Tuning a nanobody against ribosomal protein L29

The target, 50S ribosomal protein L29 from Emdodecavirus: MSDVFAAKQKAIAANYDKSLTLEEKRQAWRNVLMACHTERLEASKLKYGMSYARDVRLGDTEWDAKAQIETITKMIVKQRAAEKAAA

The starting binder, a nanobody numbered sequentially along its chain: QVQLVESGGGLVQAGGSLRLSCAASGRIFRHKDMAWFRQAPGKEREFVAAVTWDGSTNYADSVKGRFTISRDNAKNTVFLQMNSLKPEDTAVYYCAASYGLGDNFDDYAAPYWGQGTQVTVSS

Modelled complex:
Amino acid sequence: MSDVFAAKQKAIAANYDKSLTLEEKRQAWRNVLMACHTERLEASKLKYGMSYARDVRLGDTEWDAKAQIETITKMIVKQRAAEKAAA
Amino acid sequence: QVQLVESGGGLVQAGGSLRLSCAASGRIFRHKDMAWFRQAPGKEREFVAAVTWDGSTNYADSVKGRFTISRDNAKNTVFLQMNSLKPEDTAVYYCAASYGLGDNFDDYAAPYWGQGTQVTVSS
């Protein structure tokens, strides 16, 4: 299991976990991006680099993580605005 | 940038049936929960049905027993079979995708939405 796979599974689980804050969910997806960056960095040290299939899989994961982060960020902004209005 | 495409909407008499389809890119569809939402004129968008990536389903109370959501992972397609249609089912129906659509997100939280398909049920 790659660190990327583990990080993605944890982020998906976090989205379903009602005990987590939106900030914690967003951080879980940011951790996915960090794991992808680490894997690309480690692959850059290899003689032959990264395979096409591995590169595509990482790209798909990065795209999903960025989309999740953007969406959760919009939810955080909405939540904070609602909290400020209620205060 | 729209990557979900709904189809199958139209005009139907009350009591009739329609089947909506939502075609998704493999990139969007892979390992995501899929859902249908609808919006009637002058009303807020409301949840209709969801199917998780592993096949579990969830329905709004107003459609239970009449609507069935399903997915075909080989074709990257989600379906909504709508039976016993009523005039109050008239709306634009939207396909959406995310991880955890029906839990901690409102309808603006899903990162992927289609452009919608009109369903009109005449009395």

The site lay on the target's helices. One stretch offered Ile12, Asn15 and Tyr16, with Trp29 nearby; another ran from acidic Asp60 and Asp64, around Trp63, to Ala67, Gln68, Thr71 and Met75. The nanobody's CDR1 loop set Arg27, Arg30 and Lys32 against the two acids, while its CDR3 loop reached both stretches. The structures and binding changes described here all came from computer predictions, not measurements. Each trial changed the nanobody and was compared with the working design, the best up to that point.

The first trial, Tyr99Phe + Asp103Arg in CDR3, lowered predicted affinity. Tyr99 had packed against the target's Ile12, Trp29 and Gln68 and hydrogen-bonded to its Asp64, while Asp103 formed a salt bridge with target Lys18. Phenylalanine lacks the hydroxyl, and arginine could repel the lysine. Either might have mattered, but the variant had no reliable pose to inspect.

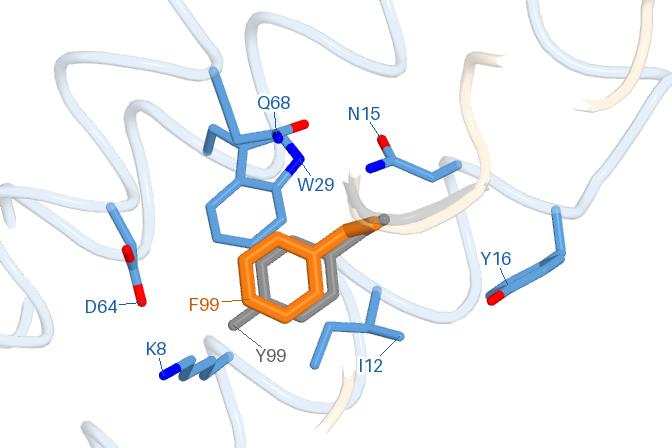
Tyr99Phe near target Ile12, Trp29 and Asp64, with the old side chain gray, the new one orange and target residues blue. The close-ups each come from a single predicted structure, whose polar contacts are dashed; the description keeps to bonds found in a majority of the models.

With Tyr108Thr + Ala109Pro, also in CDR3, predicted affinity was higher. Position 108 touched the target only lightly either way. Ala109 had rested on target Met75, whereas proline packed against Asn15, Thr71 and Ile72, and the binder's Pro111 gained contact with target Gln68. Proline may have stiffened the loop while filling space between helices, though threonine could share the credit. Both changes entered the working design.

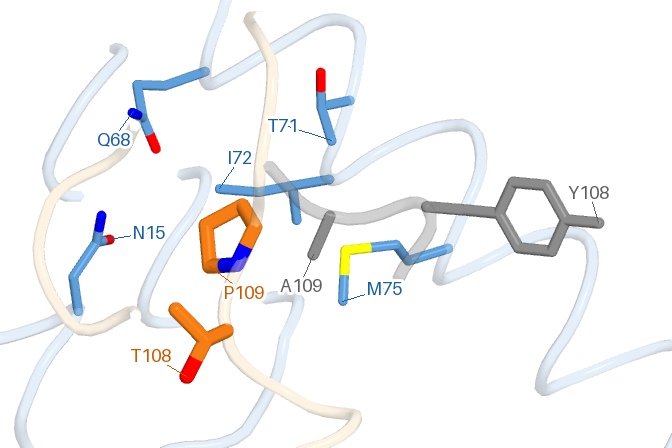
Ala109Pro + Tyr108Thr by target Asn15, Thr71, Ile72 and Met75, with the old binder laid onto the new pose.

Asp103Tyr + Pro111Ala sent predicted affinity much lower and left the pose uncertain. Asp103 no longer had a steady partner in the working design, but Pro111 sat on the target's Ala67 and Gln68. Alanine there may have loosened the loop, or the bulky tyrosine may have fitted poorly.

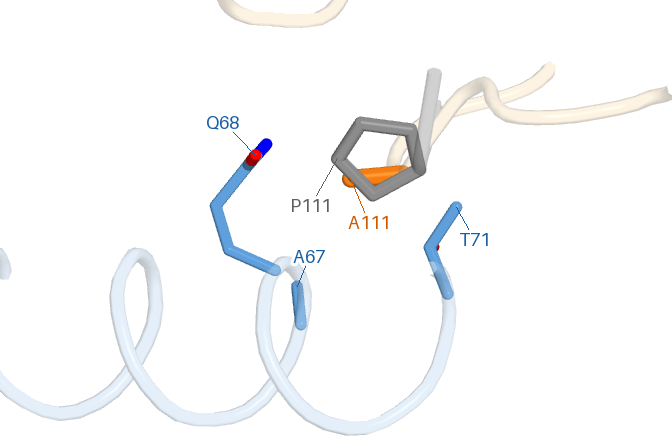
Pro111Ala beside target Ala67, Gln68 and Thr71.

Next came Trp53Phe + Gly100Ala, and predicted affinity fell sharply. Trp53, in CDR2, had only grazed target Tyr16, to which the backbone of Gly100 in CDR3 made a hydrogen bond. Glycine permits backbone shapes that other residues resist, so even a methyl group might have been disruptive. No dependable pose emerged to test that idea.

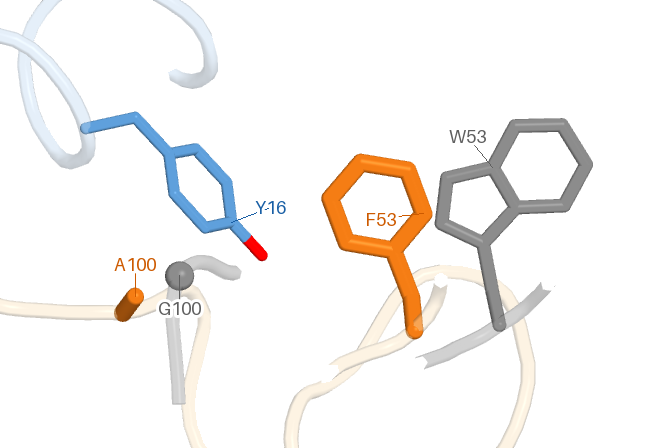
Gly100Ala + Trp53Phe around target Tyr16.

Predicted affinity was also far lower for Ser98Tyr + Asp106Tyr in CDR3. The small Ser98 had hydrogen-bonded to target Gln68, and Asp106 had just brushed Met75. The variant could not be placed with confidence; one plausible reason is that a large ring could not fit where serine had.

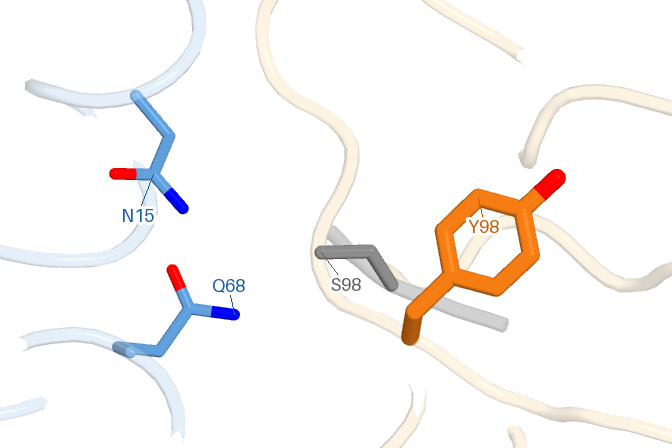
Ser98Tyr near target Asn15 and Gln68.

Ile28Val + Gly100Tyr brought a large drop in predicted affinity, again without a trustworthy pose. Ile28 in CDR1 had no steady target contact by this stage, which cast suspicion on Gly100 and its backbone bond to target Tyr16. Both a small and a large replacement had now accompanied steep losses, hinting that the loop needed glycine there.

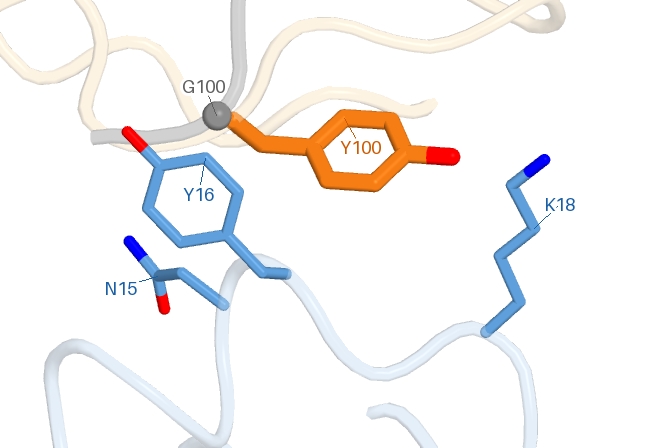
Gly100Tyr near target Asn15, Tyr16 and Lys18, with the variant laid onto the earlier design's pose.

For Asp103Asn + Ala110Val in CDR3, predicted affinity was much higher. Where aspartate had lacked a steady partner, asparagine packed on target Tyr16 and hydrogen-bonded to its backbone. A neutral amide can donate such a bond and is easier to bury than a charge. Valine, like alanine, only skimmed target Thr71, so any contribution from it was less visible. Gly100 lost its bond to Tyr16, suggesting that this bond was itself dispensable. The pair was carried forward.

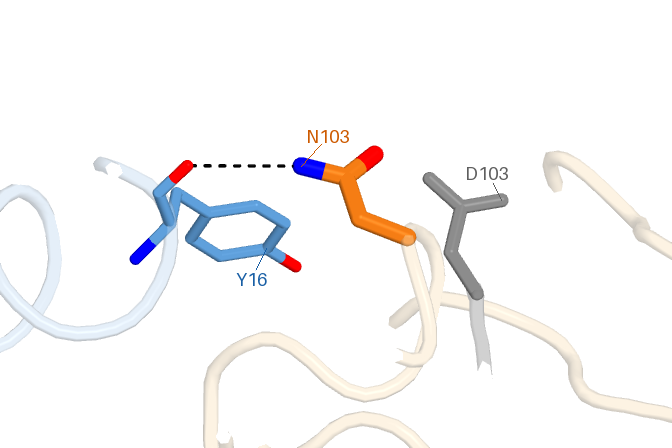
Asp103Asn next to target Tyr16.

The CDR3 changes Asp106Lys + Pro109Leu lowered predicted affinity substantially. Lysine gave up the faint touch of Asp106 on target Met75. Leucine still packed on the target's Asn15 and Ile72 and added a backbone hydrogen bond to Gln68, but it lost Thr71, and the binder's Asn103 stopped packing on target Tyr16. Losing proline's rigidity or reversing the charge may have unsettled the loop.

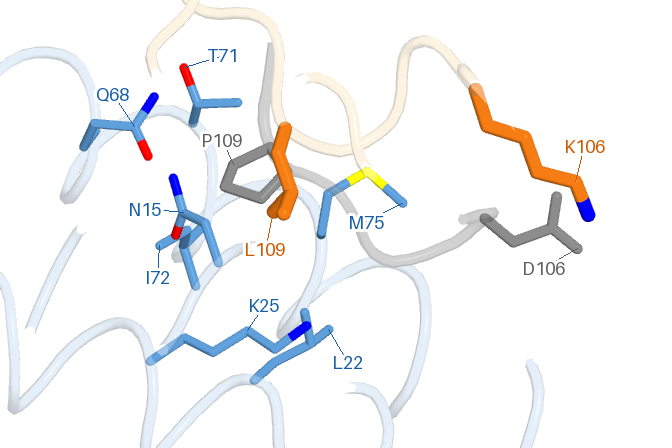
Pro109Leu + Asp106Lys with target Asn15, Gln68, Thr71, Ile72 and Met75.

Tyr99Phe + Val110His gave far lower predicted affinity and no clear pose. Phenylalanine again removed the hydroxyl that could bond to target Asp64, while histidine put a larger, polar ring near target Thr71. A second loss involving Phe99 pointed toward the hydroxyl, though neither trial tested it alone.

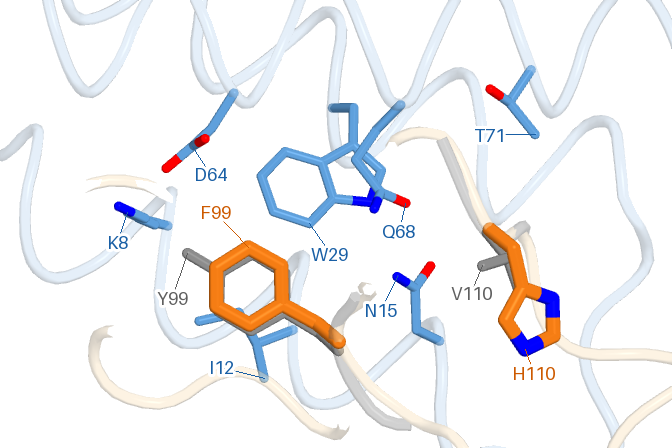
Tyr99Phe + Val110His with target Trp29, Asp64, Gln68 and Thr71.

Under Asp107Glu + Val110Ala, predicted affinity was lower. Asp107 in CDR3 had formed a salt bridge with target Lys25; the longer glutamate made a backbone hydrogen bond to it instead. Alanine still grazed target Thr71, and Gly100 regained its bond to target Tyr16. The missing salt bridge could explain the decline, but so could undoing the earlier valine change.

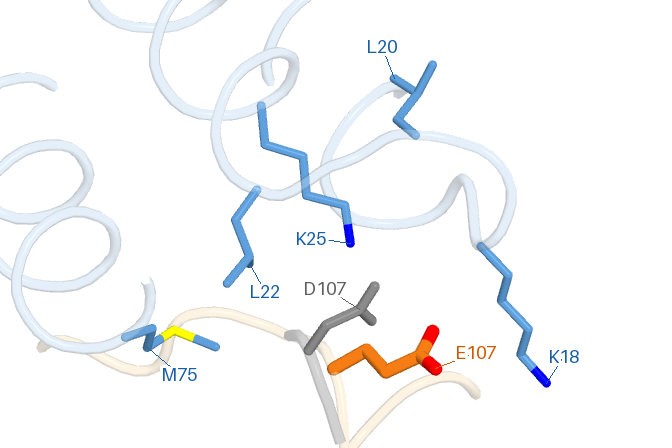
Asp107Glu near target Lys18, Leu22 and Lys25.

A steep fall in predicted affinity followed Asp33Ser + Pro111Val, and the binder had no convincing placement. Asp33 in CDR1 had hydrogen-bonded to target Tyr16, which the shorter serine might not reach. Valine, though nonpolar, may not have preserved the backbone shape that held Pro111 against the target's Ala67 and Gln68.

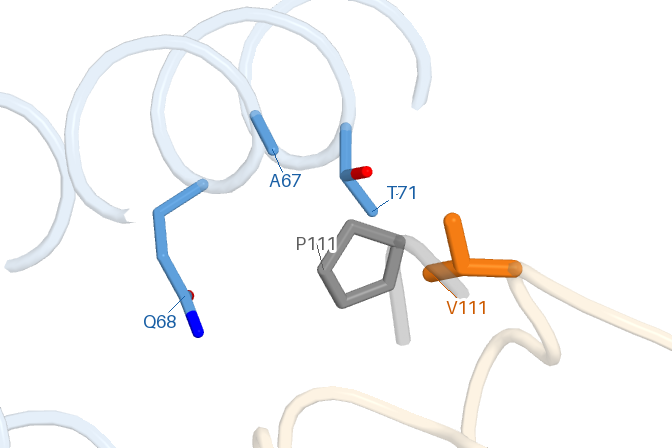
Pro111Val beside target Ala67, Gln68 and Thr71.

His31Gly + Phe105Gly raised predicted affinity. His31 in CDR1 had no steady target contact, Phe105 in CDR3 had packed on target Lys18, and neither glycine made a steady contact. The gains appeared elsewhere: Tyr99 now packed against and hydrogen-bonded to target Lys8, and the backbone of Gly102 bonded to target Tyr16. Shedding bulk perhaps let the loops settle better. Both glycines stayed in the working design.

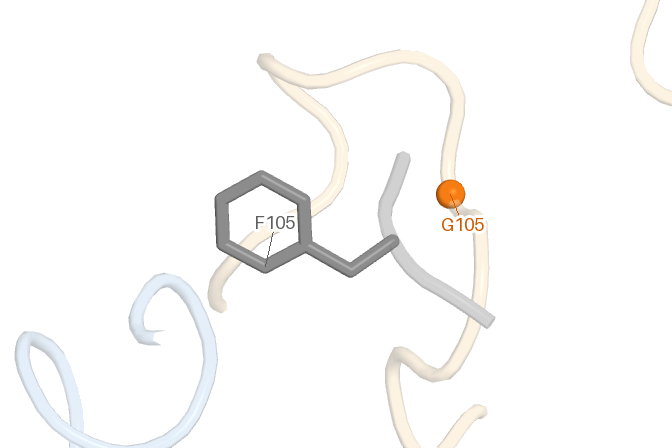
Phe105Gly, with the old binder laid onto the new pose and no target residue close enough to draw.

Arg30His + Asn103Gln left predicted affinity about the same. Histidine gave up the salt bridge to target Asp60, while glutamine kept the packing on target Tyr16 and bonded to its backbone. The binder's Gln3 and Ile28 gained contact with target Trp63, but the new links from Tyr99 and Gly102 disappeared. Gains and losses may have cancelled, and the changes were not kept.

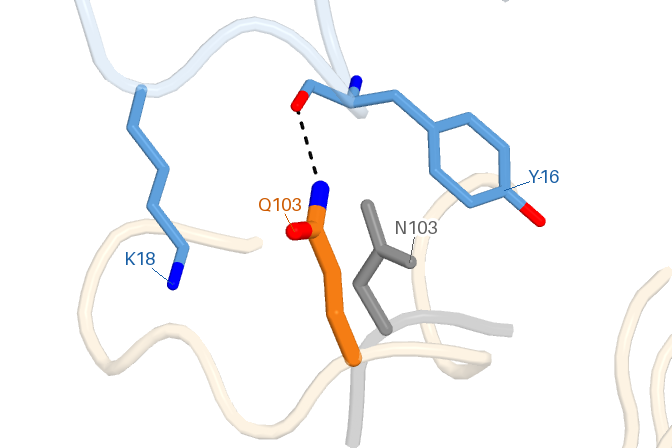
Asn103Gln near target Tyr16 and Lys18.

With Ser98Thr + Pro109Ser, predicted affinity was much lower and the pose unresolved. Threonine retains a hydroxyl, but its extra methyl may have crowded the bond to target Gln68. Serine, meanwhile, replaced the nonpolar ring that now lay against the target's Asn15, Ile72 and Met75.

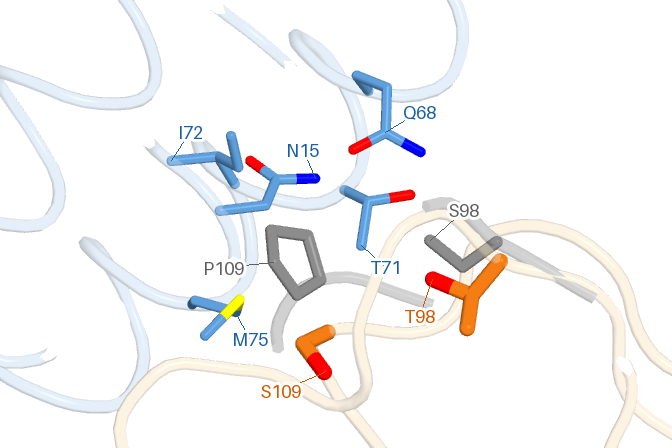
Pro109Ser + Ser98Thr with target Asn15, Gln68, Ile72 and Met75.

Asp33Trp + Leu101Met cut predicted affinity heavily. Leu101 in CDR3 had made only glancing contact with target Tyr16, whereas Asp33 hydrogen-bonded to it. Like the earlier serine, tryptophan removed a carboxylate well suited to a tyrosine hydroxyl. Without a reliable pose, that explanation remained tentative.

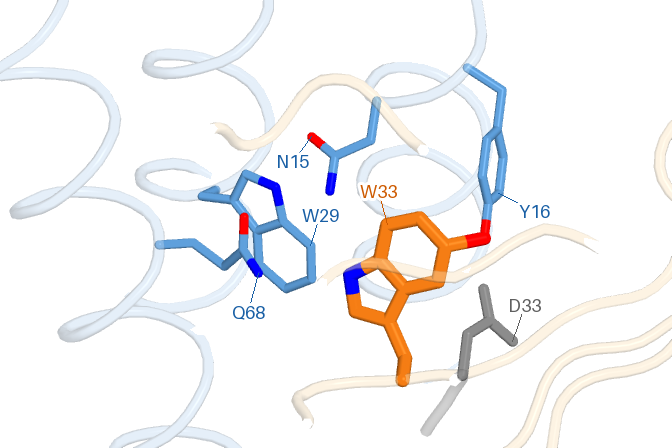
Asp33Trp near target Asn15, Tyr16, Trp29 and Gln68.

Predicted affinity dropped a long way with Gly102Asn + Pro111Ala. Asparagine packed on target Tyr16 in place of glycine's backbone bond, and alanine kept proline's contacts with the target's Ala67 and Gln68. Although Val110 gained a backbone bond to target Thr71, Tyr99 lost its packing on target Lys8 and Asp64, and Asn103 its packing on Tyr16. The damage therefore seemed to lie in the loop's overall shape.

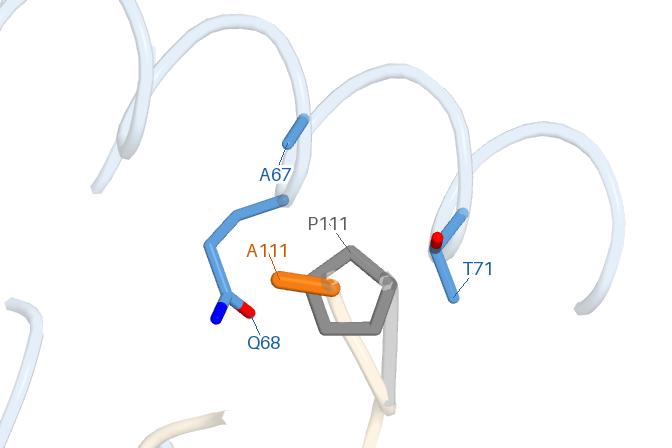
Pro111Ala against target Ala67, Gln68 and Thr71.

Thr108Leu + Tyr112Leu in CDR3 yielded far lower predicted affinity, with no credible pose. Thr108 had lightly touched the target's Asn15 and Met75, but Tyr112 had packed on Trp63 and Ala67 and hydrogen-bonded to Asp64. Leucine offers neither a flat ring nor a hydroxyl, making position 112 the likelier cause.

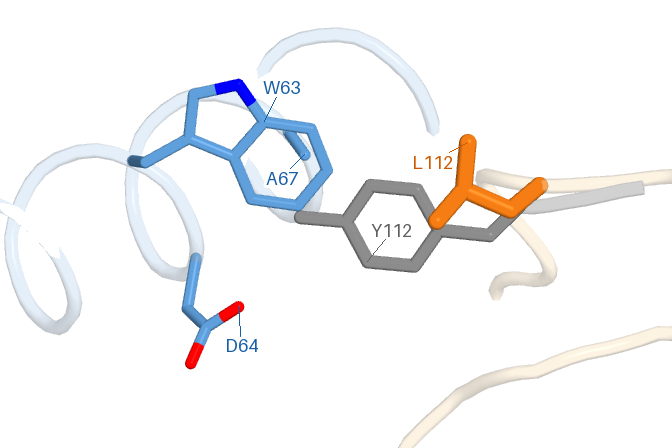
Tyr112Leu near target Trp63, Asp64 and Ala67.

After Arg27Asn + Val110Leu, predicted affinity was much lower. Arg27 had formed a salt bridge with target Asp60 and lain against Trp63; the short, neutral asparagine merely brushed Trp63. Leucine lost valine's light contact with target Thr71. The pose shifted, and Tyr99 lost its hold on target Lys8 and its packing on Asp64, suggesting that arginine had helped position the whole binder.

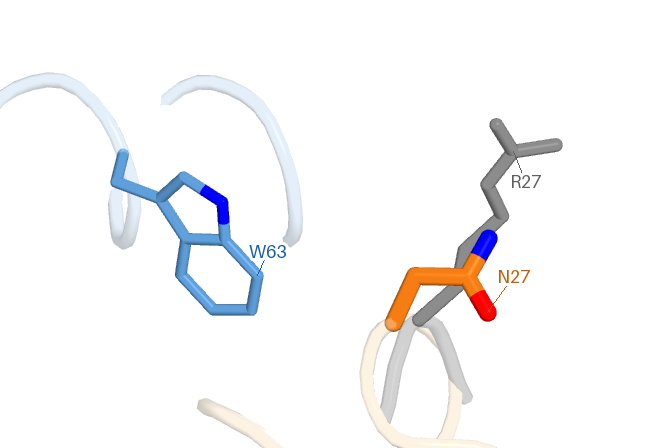
Arg27Asn beside target Trp63, with the old binder laid onto the new pose.

The best design overall came from the His31Gly + Phe105Gly trial and also carried Tyr108Thr + Ala109Pro and Asp103Asn + Ala110Val. Its modelled interface was confident, and its predicted affinity was much higher than at the start.

The final sequence: QVQLVESGGGLVQAGGSLRLSCAASGRIFRGKDMAWFRQAPGKEREFVAAVTWDGSTNYADSVKGRFTISRDNAKNTVFLQMNSLKPEDTAVYYCAASYGLGNNGDDTPVPYWGQGTQVTVSS

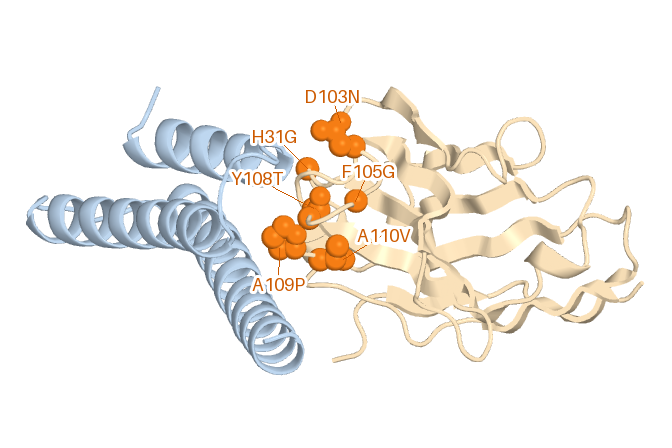
The whole final complex, with the target pale blue, the binder pale orange and side chains that differ from the start as orange spheres.

Because changes always came in pairs, the lessons for single positions are inferences. The predictions favor tyrosines at binder positions 99 and 112, with rings on the target's Ile12, Trp29 and Trp63 and hydroxyls available to Asp64. They favor positive Arg27 and Lys32 facing the target's Asp60 and Asp64, while Arg30 appeared more negotiable. Around target Tyr16, they favor aspartate at binder position 33 and a neutral amide at 103. A small serine at 98 suited target Gln68, and aspartate at 107 suited target Lys25.

Loop shape seemed to matter as much. The predictions favor prolines at binder positions 109 and 111, lying along the target helix from Ala67 to Met75, and glycines at 100 and 102; the glycine pair at 31 and 105 also helped. They argue against replacing those prolines, adding bulk at 98, 100 or 102, going larger than valine at 110, or removing the tyrosine hydroxyls.